The binder covers a patch of the DUF1330 domain-containing protein from Rhodobacterales where a helix lies beside strands and loops, mixing nonpolar side chains, charges and exposed backbone.

Target sequence: MIYAYAKLTVTNPEALAAYRDKAGEALARHGGKVEQASGAALAIDGTPDMPDVAAILSFPDKDSALGWINDPSLADIHALRRNAGGSDIVLLT

Starting design, a helical minibinder of 84 residues: SLSEEERERFAEEARKTARESLERVEKGGKISEQELREDLEFIIMLLRKIGNRELARSLLEEAERAESFEELAEVLRRFRRRMQ

Here is the predicted structure of the unmutated complex.
């Protein structure tokens, strides 16, 4: 099991809502899951660049996570997430 | 900062999320507790983006105190009433 941190910023709420409708199934195609999400993340040390939405994702392994982000059949879904504002995802290897 | 029109788009999305989530609650077995928490987190984010910090804080505190599906659903019903 491997985890990723996703930081989203939001300027287009309709696009994010549409992404939310599709994200779970898209992740599950590669064994991924949203473990936790927050719309009110709290800075507890330093002065981080704060997300509008923060999420912890899980995948069975690194190849599954890379398969998810690079799957051409999911390209429109990834574009929807990116077009909702900003999307920064780091995998914890 | 968001314009008045942009703020209304976020607010409308929050109301729509609450309405749709509660419809699934009322149909029975159509939404999990985790899905309900995710919908509340989305609503909280939308409210924070438009500067409604008091309502967002209230919802966050109510959701954190909720210990069951039914308590979470009640948080969402209170939000829907406040937004009417």
């Amino acid at each position: 099991m491997i985890y990723a941190y996703a930081k989203l910023t939001v300027t287009n709420p309709e696009a994010l809502a549409a992404y939310r409708d599709k994200a779970g199934e898209a992740l599950a195609r590669h064994g991924g899951k949203v473990e936790q999400a927050s719309g009110a993340a709290l800075a507890i040390d330093g002065t981080p660049d704060m997300p509008d939405v923060a999420a912890i994702l899980s995948f069975p392994d690194k190849d599954s996570a890379l398969g998810w982000i690079n799957d051409p059949s999911l390209a429109d879904i990834h574009a929807l997430r990116r077009n909702a504002g900003g999307s920064d995802i780091v995998l914890l290897t | 900062s968001l314009s008045e029109e942009e703020r209304e788009r976020f607010a409308e999305e929050a109301r729509k999320t609450a309405r749709e989530s509660l419809e699934r609650v009322e149909k029975g077995g159509k939404i999990s507790e985790q899905e309900l928490r995710e919908d509340l987190e989305f609503i909280i984010m939308l409210l924070r983006k438009i500067g409604n910090r008091e309502l967002a804080r209230s919802l966050l505190e109510e959701a954190e105190r909720a210990e069951s599906f039914e308590e979470l659903a009640e948080v969402l019903r209170r939000f829907r009433r406040r937004m009417q």

All structures here are predicted, and every verdict on binding is computed from them, not measured. Each round makes substitutions in the incumbent, the best binder so far.

Problem: What happens with R9W and E13H in the binder's first helix and F42H in its second?

Solution: Computed binding goes down sharply. Trp9 lies against target Asn12 and Glu14 but lacks arginine's hydrogen bond and salt bridge to them. Where Phe42 covers target Leu16, Ala17 and Arg20, the smaller, more polar histidine reaches only Leu16. His13 trades target Ala17 for Glu14.

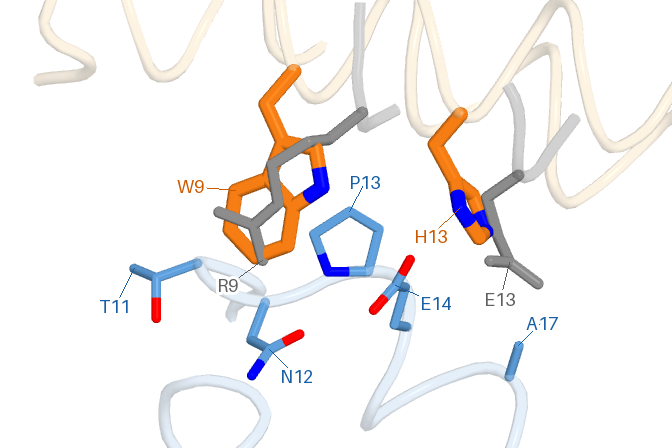
R9W and E13H, with old side chains gray, new ones orange and target residues, including Asn12, Pro13 and Glu14, blue. The close-ups each come from a single predicted structure, whose polar contacts are dashed; a bond that most other predictions lack is treated as absent in the text.

Problem: How do R9N, F10I and F42I fare?

Solution: The design ranks far lower. Asn9 has no stable partner. Phe10 normally rests on target Val10, Thr11 and Pro13, whereas both isoleucines merely graze the surface, suggesting that nonpolar character cannot replace a ring's reach.

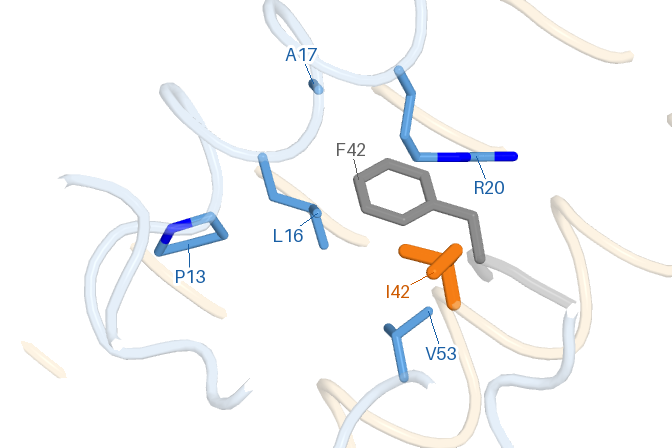
F42I beside target Leu16, Ala17 and Arg20.

Problem: What about R9Y, E13W and, in the second helix, E38I?

Solution: This variant is less likely to bind, by the model. Tyr9 hydrogen-bonds to target Glu14 but offers no opposite charge. Trp13 adds packing on that glutamate, while binder position 38 loses its backbone hydrogen bond to target Arg20.

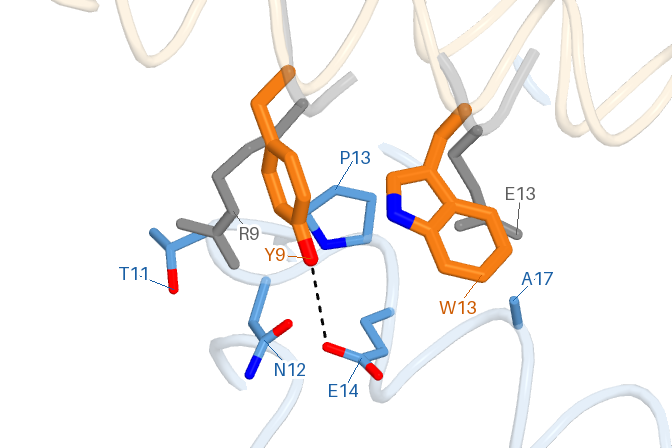
E13W and R9Y near target Pro13, Glu14 and Ala17.

Problem: Suppose the second helix takes E41T, F42V and K49H?

Solution: Computed binding falls steeply. Thr41 loses the hydrogen bond to target Gly39's backbone, and little Val42 reaches only target Arg20. His49 hydrogen-bonds to target Asp52, but lysine's salt bridge there and its bond to target Val10's backbone are gone.

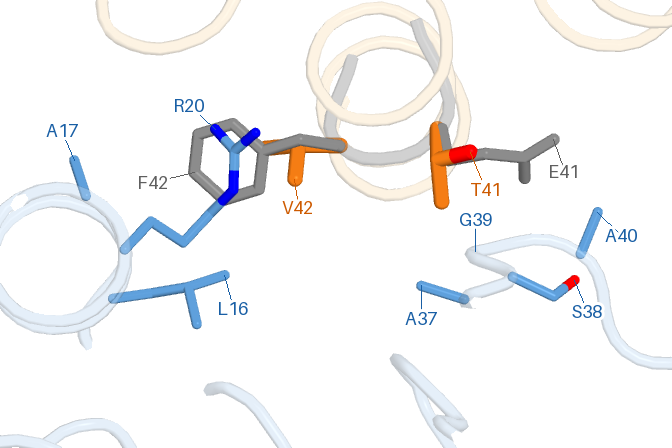
E41T and F42V with target Leu16, Arg20, Ser38 and Gly39.

Problem: Where do R9I, D39W and E41H place the design?

Solution: Lower than the incumbent. Packing replaces the salt bridges to target Glu14 and Arg20 and the hydrogen bond to target Gly39. Touching these polar groups is probably worth less than pairing with them.

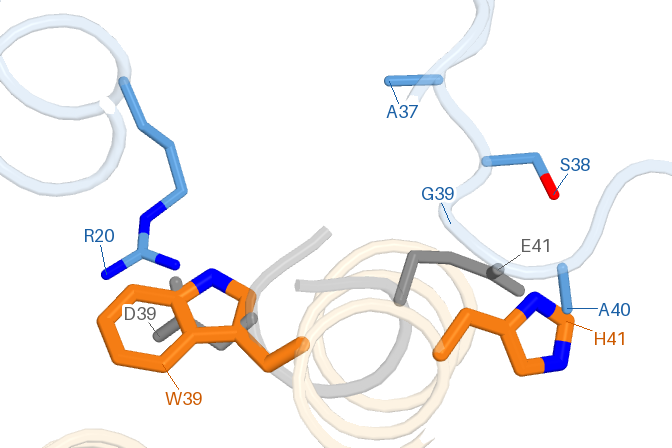
E41H and D39W near target Arg20, Gly39 and Ala40.

Problem: What follows from R9M, E38R and the third-helix substitution L60I?

Solution: Computed binding goes down. Arg38 keeps the backbone bond, and Ile60 gives up only a faint touch on target Ala40. The likelier cause is Met9, which retains target Pro13 but none of arginine's polar links.

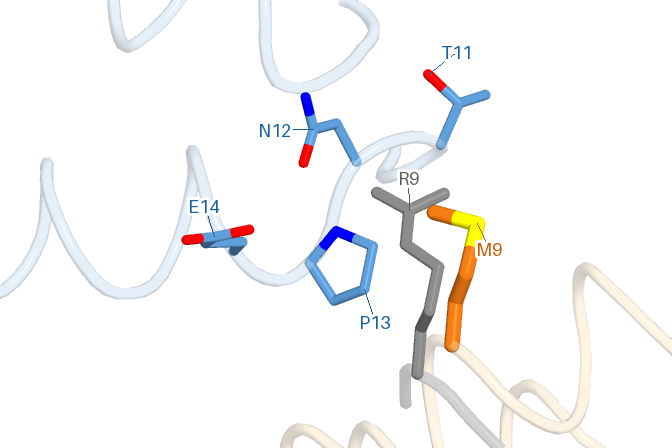
R9M beside target Asn12, Pro13 and Glu14.

Problem: And E38Y, E41L and M45T?

Solution: The ranking is about level, so the incumbent stays. Leu41 loses the bond to target Gly39. Met45 spans target Val10, Gly39, Asp52 and Val53, while the shorter threonine keeps just the latter pair. Tyr38 adds packing on target Ala37, perhaps compensating.

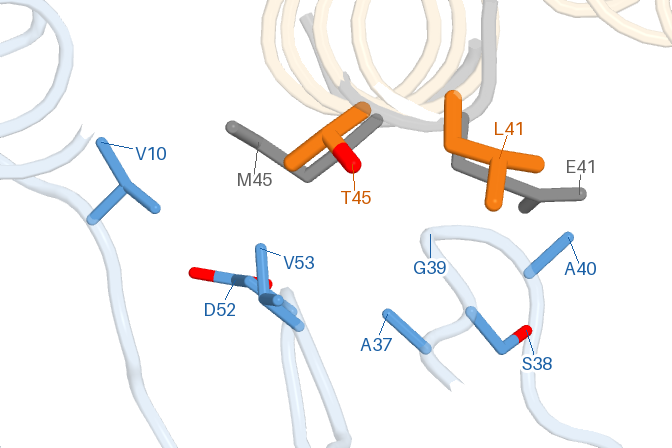
M45T and E41L among target Val10, Gly39, Asp52 and Val53.

Problem: What do F10L, I44A and L46I do?

Solution: By the model, binding becomes far less likely. Leu10 holds only target Pro13, and neighbouring binder Arg9 loses its contacts, so the ring may help seat the first helix. Ala44 drops faint contacts with target Gly39 and Ala40; Ile46 settles against target Pro13 without rescuing the design.

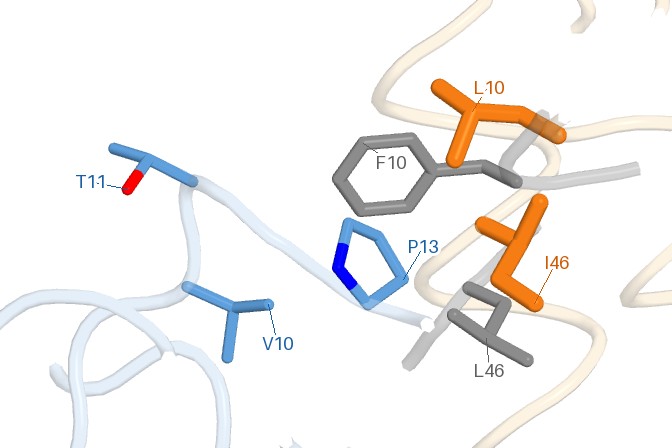
F10L and L46I near target Val10, Thr11 and Pro13.

Problem: How does the model judge R9K, Q34K and E38H?

Solution: It ranks them lower. Lys9 preserves the charge yet only brushes target Pro13, suggesting that arginine's length and forked tip matter. Lys34 loses glutamine's bond to target Val34's backbone, while His38 keeps its own backbone bond.

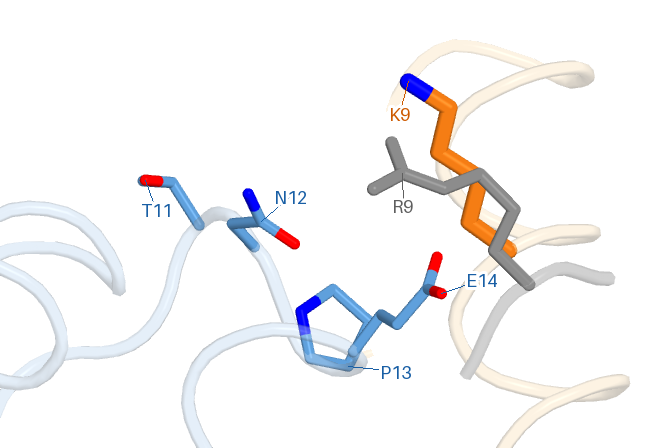
R9K with target Asn12, Pro13 and Glu14.

Problem: What comes of F10L, F42W and R48V?

Solution: A large drop in computed binding. The binder cannot be placed reliably, so its new contacts are unknown. Both phenylalanines change along with Arg48, which leans on target Ala40 in the incumbent, and the blame cannot be divided.

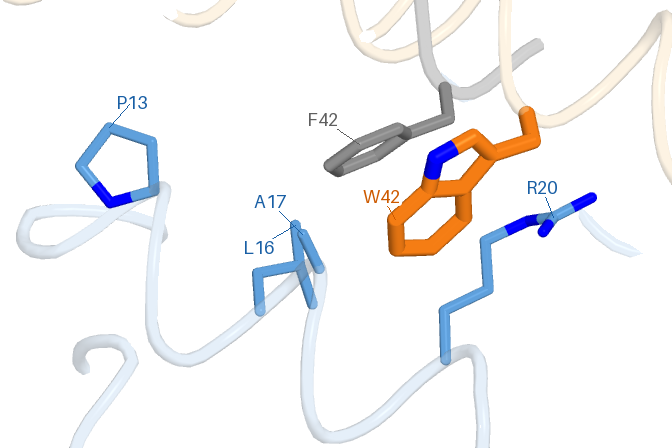
F42W beside target Leu16, Ala17 and Arg20.

Problem: What if the substitutions are R9Y, E13D and D39G?

Solution: The variant ranks far lower, and its position is uncertain. Removing the side chains that pair with target Glu14 and Arg20 plausibly loosens its hold on the target helix.

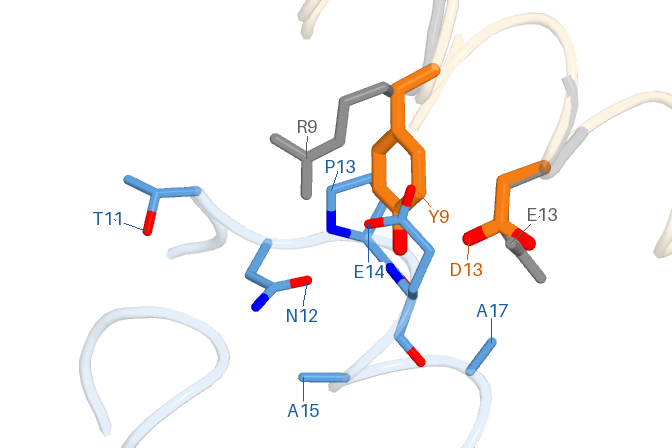
R9Y and E13D, laid onto the incumbent's pose, near target Pro13 and Glu14.

Problem: How about F10L, R48A and L60E?

Solution: Binding is much less likely, by the model, and no dependable arrangement emerges. Shortening binder Phe10 and Arg48 may strip packing from around target Val10 and Ala40.

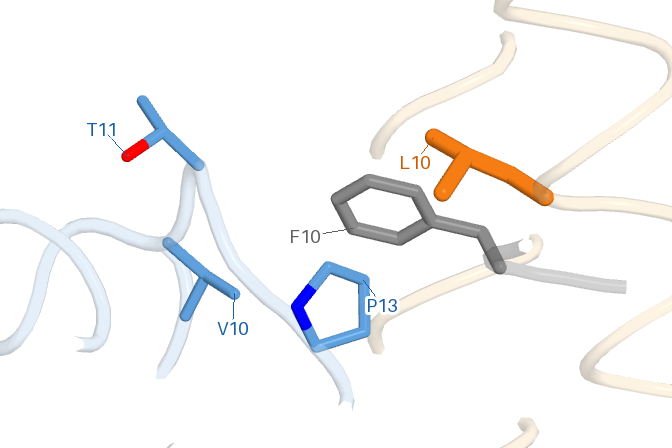
F10L with target Val10, Thr11 and Pro13.

Problem: Which way do E38Q, F42L and M45R move computed binding?

Solution: Far down, with no trustworthy placement. Leucine lacks the ring that covers the target helix, and Arg45 may force a charge against nonpolar target Val10 and Val53.

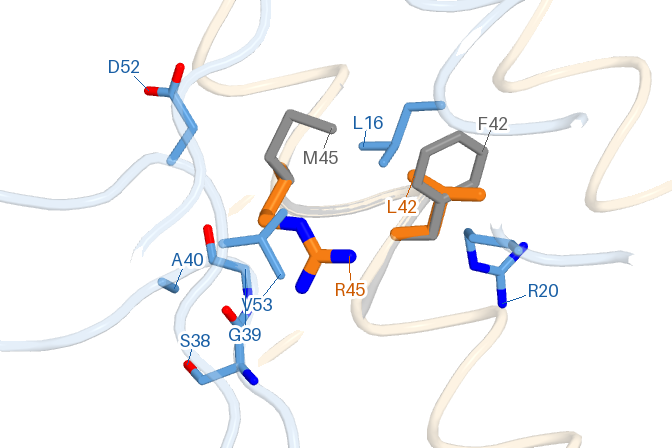
M45R and F42L, overlaid on the incumbent's pose, near target Leu16, Arg20, Asp52 and Val53.

Problem: What if E38Q comes with E12A and E26G in the first helix?

Solution: The design ranks higher and becomes the incumbent, carrying all three forward. Gln38 keeps the backbone bond to target Arg20, and binder positions 12 and 26 have no lasting contact before or after, so contacts do not explain the gain. Shedding negative charge might ease the approach to a patch with several acidic residues.

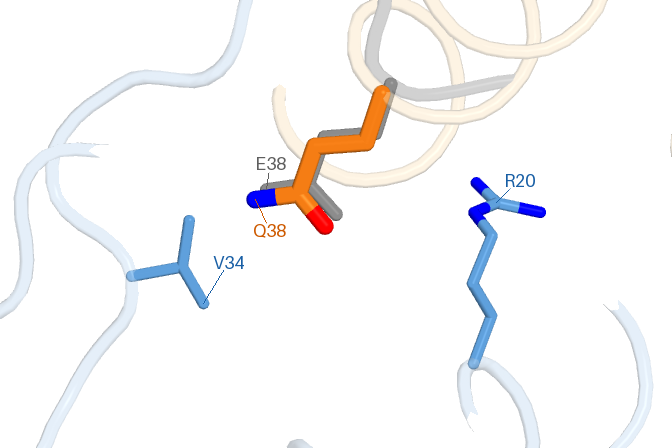
E38Q with target Arg20 and Val34.

Problem: How does this incumbent respond to Q34M, F42D and R48W?

Solution: Computed binding plunges, and the model cannot settle on a pose. Asp42 would put a charge near nonpolar target Leu16 and Ala17, and methionine cannot reproduce glutamine's hydrogen bonding to the target strand.

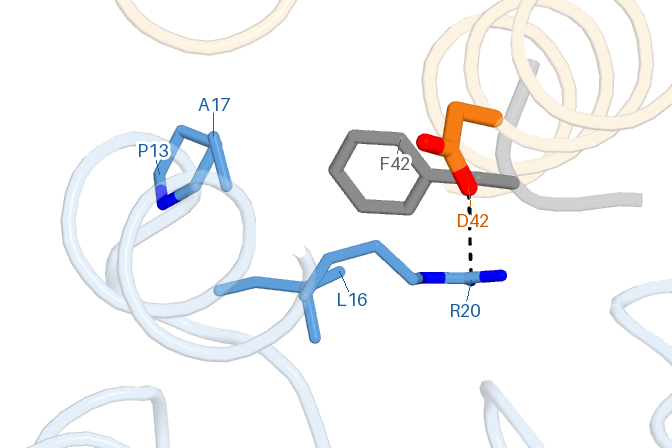
F42D beside target Leu16, Ala17 and Arg20.

Problem: What results from F10I, E41W and M45H?

Solution: A far lower rank, with the binder's placement unresolved. Losing Phe10 may cost packing, and rigid rings may fit poorly where flexible Glu41 and Met45 meet the target around Gly39.

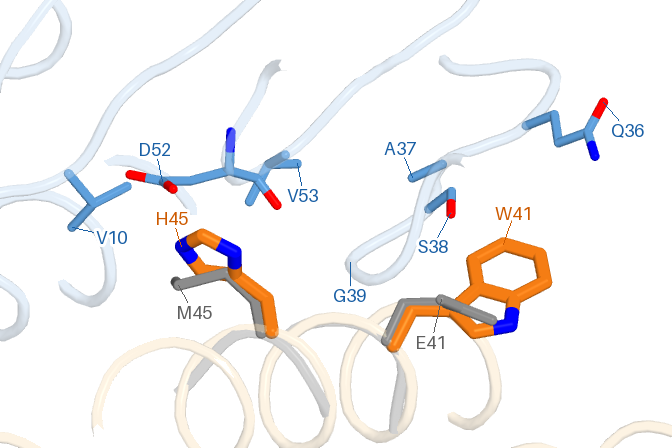
M45H and E41W, superposed on the incumbent's pose, near target Ser38, Gly39 and Val53.

Problem: What is the effect of E13V, E20R and L59I?

Solution: The design is more likely to bind, by the model, and all three are kept. Binder position 20, previously unengaged, now extends an arginine from the first helix into a salt bridge with target Asp21. Val13 stays on target Pro13 and exchanges Ala17 for Glu14, while Ile59 in the third helix has no steady target partner. The new charge pair is a plausible cause, though no variant isolates it.

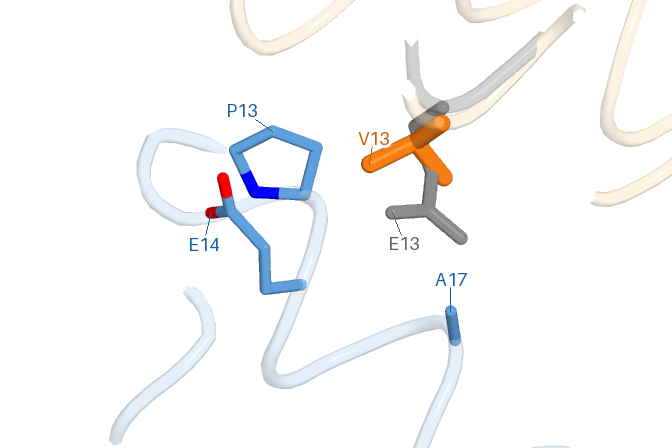
E13V beside target Pro13, Glu14 and Ala17.

This design is the best overall and ranks far higher than the start, carrying E12A, E13V, E20R, E26G, E38Q and L59I.

Final sequence: SLSEEERERFAAVARKTARRSLERVGKGGKISEQELRQDLEFIIMLLRKIGNRELARSILEEAERAESFEELAEVLRRFRRRMQ

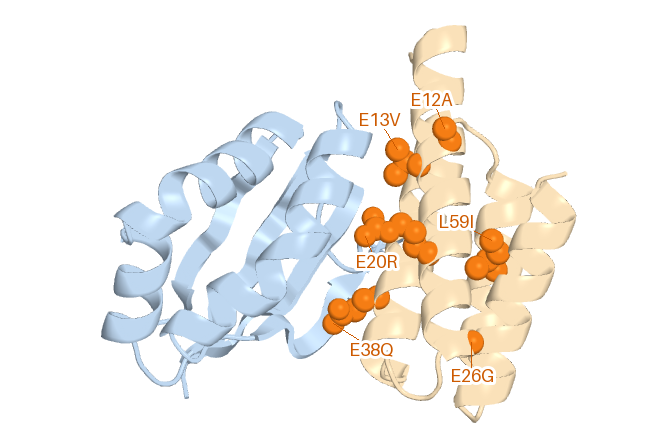
The final complex, with the target pale blue, the binder pale orange and side chains that differ from the start as orange spheres.

What, then, does this target want? The predictions favor a nonpolar centre: binder Phe10 against target Val10, Thr11 and Pro13, and binder Phe42 across target Leu16, Ala17 and Arg20. Flexible Met45 covers the adjoining target strands, although threonine there is tolerated in one combination.

Around that centre they favor matched polar partners. Binder Arg9 pairs with target Asn12 and Glu14, binder Asp39 with target Arg20, binder Lys49 with target Asp52, and binder Arg20 with target Asp21. The binder's Gln34 and Glu41 bond to exposed target backbone, and its Arg48 rests on target Ala40. Binder position 38 bonds through its own backbone, a contact that survives several different side chains.

Because substitutions always come in groups, each position's importance remains an inference. Still, the predictions argue against replacing either interface phenylalanine, exchanging Arg9 even for lysine, or trading salt bridges for bulk, and they favor shedding binder glutamates that have no positive partner on the target.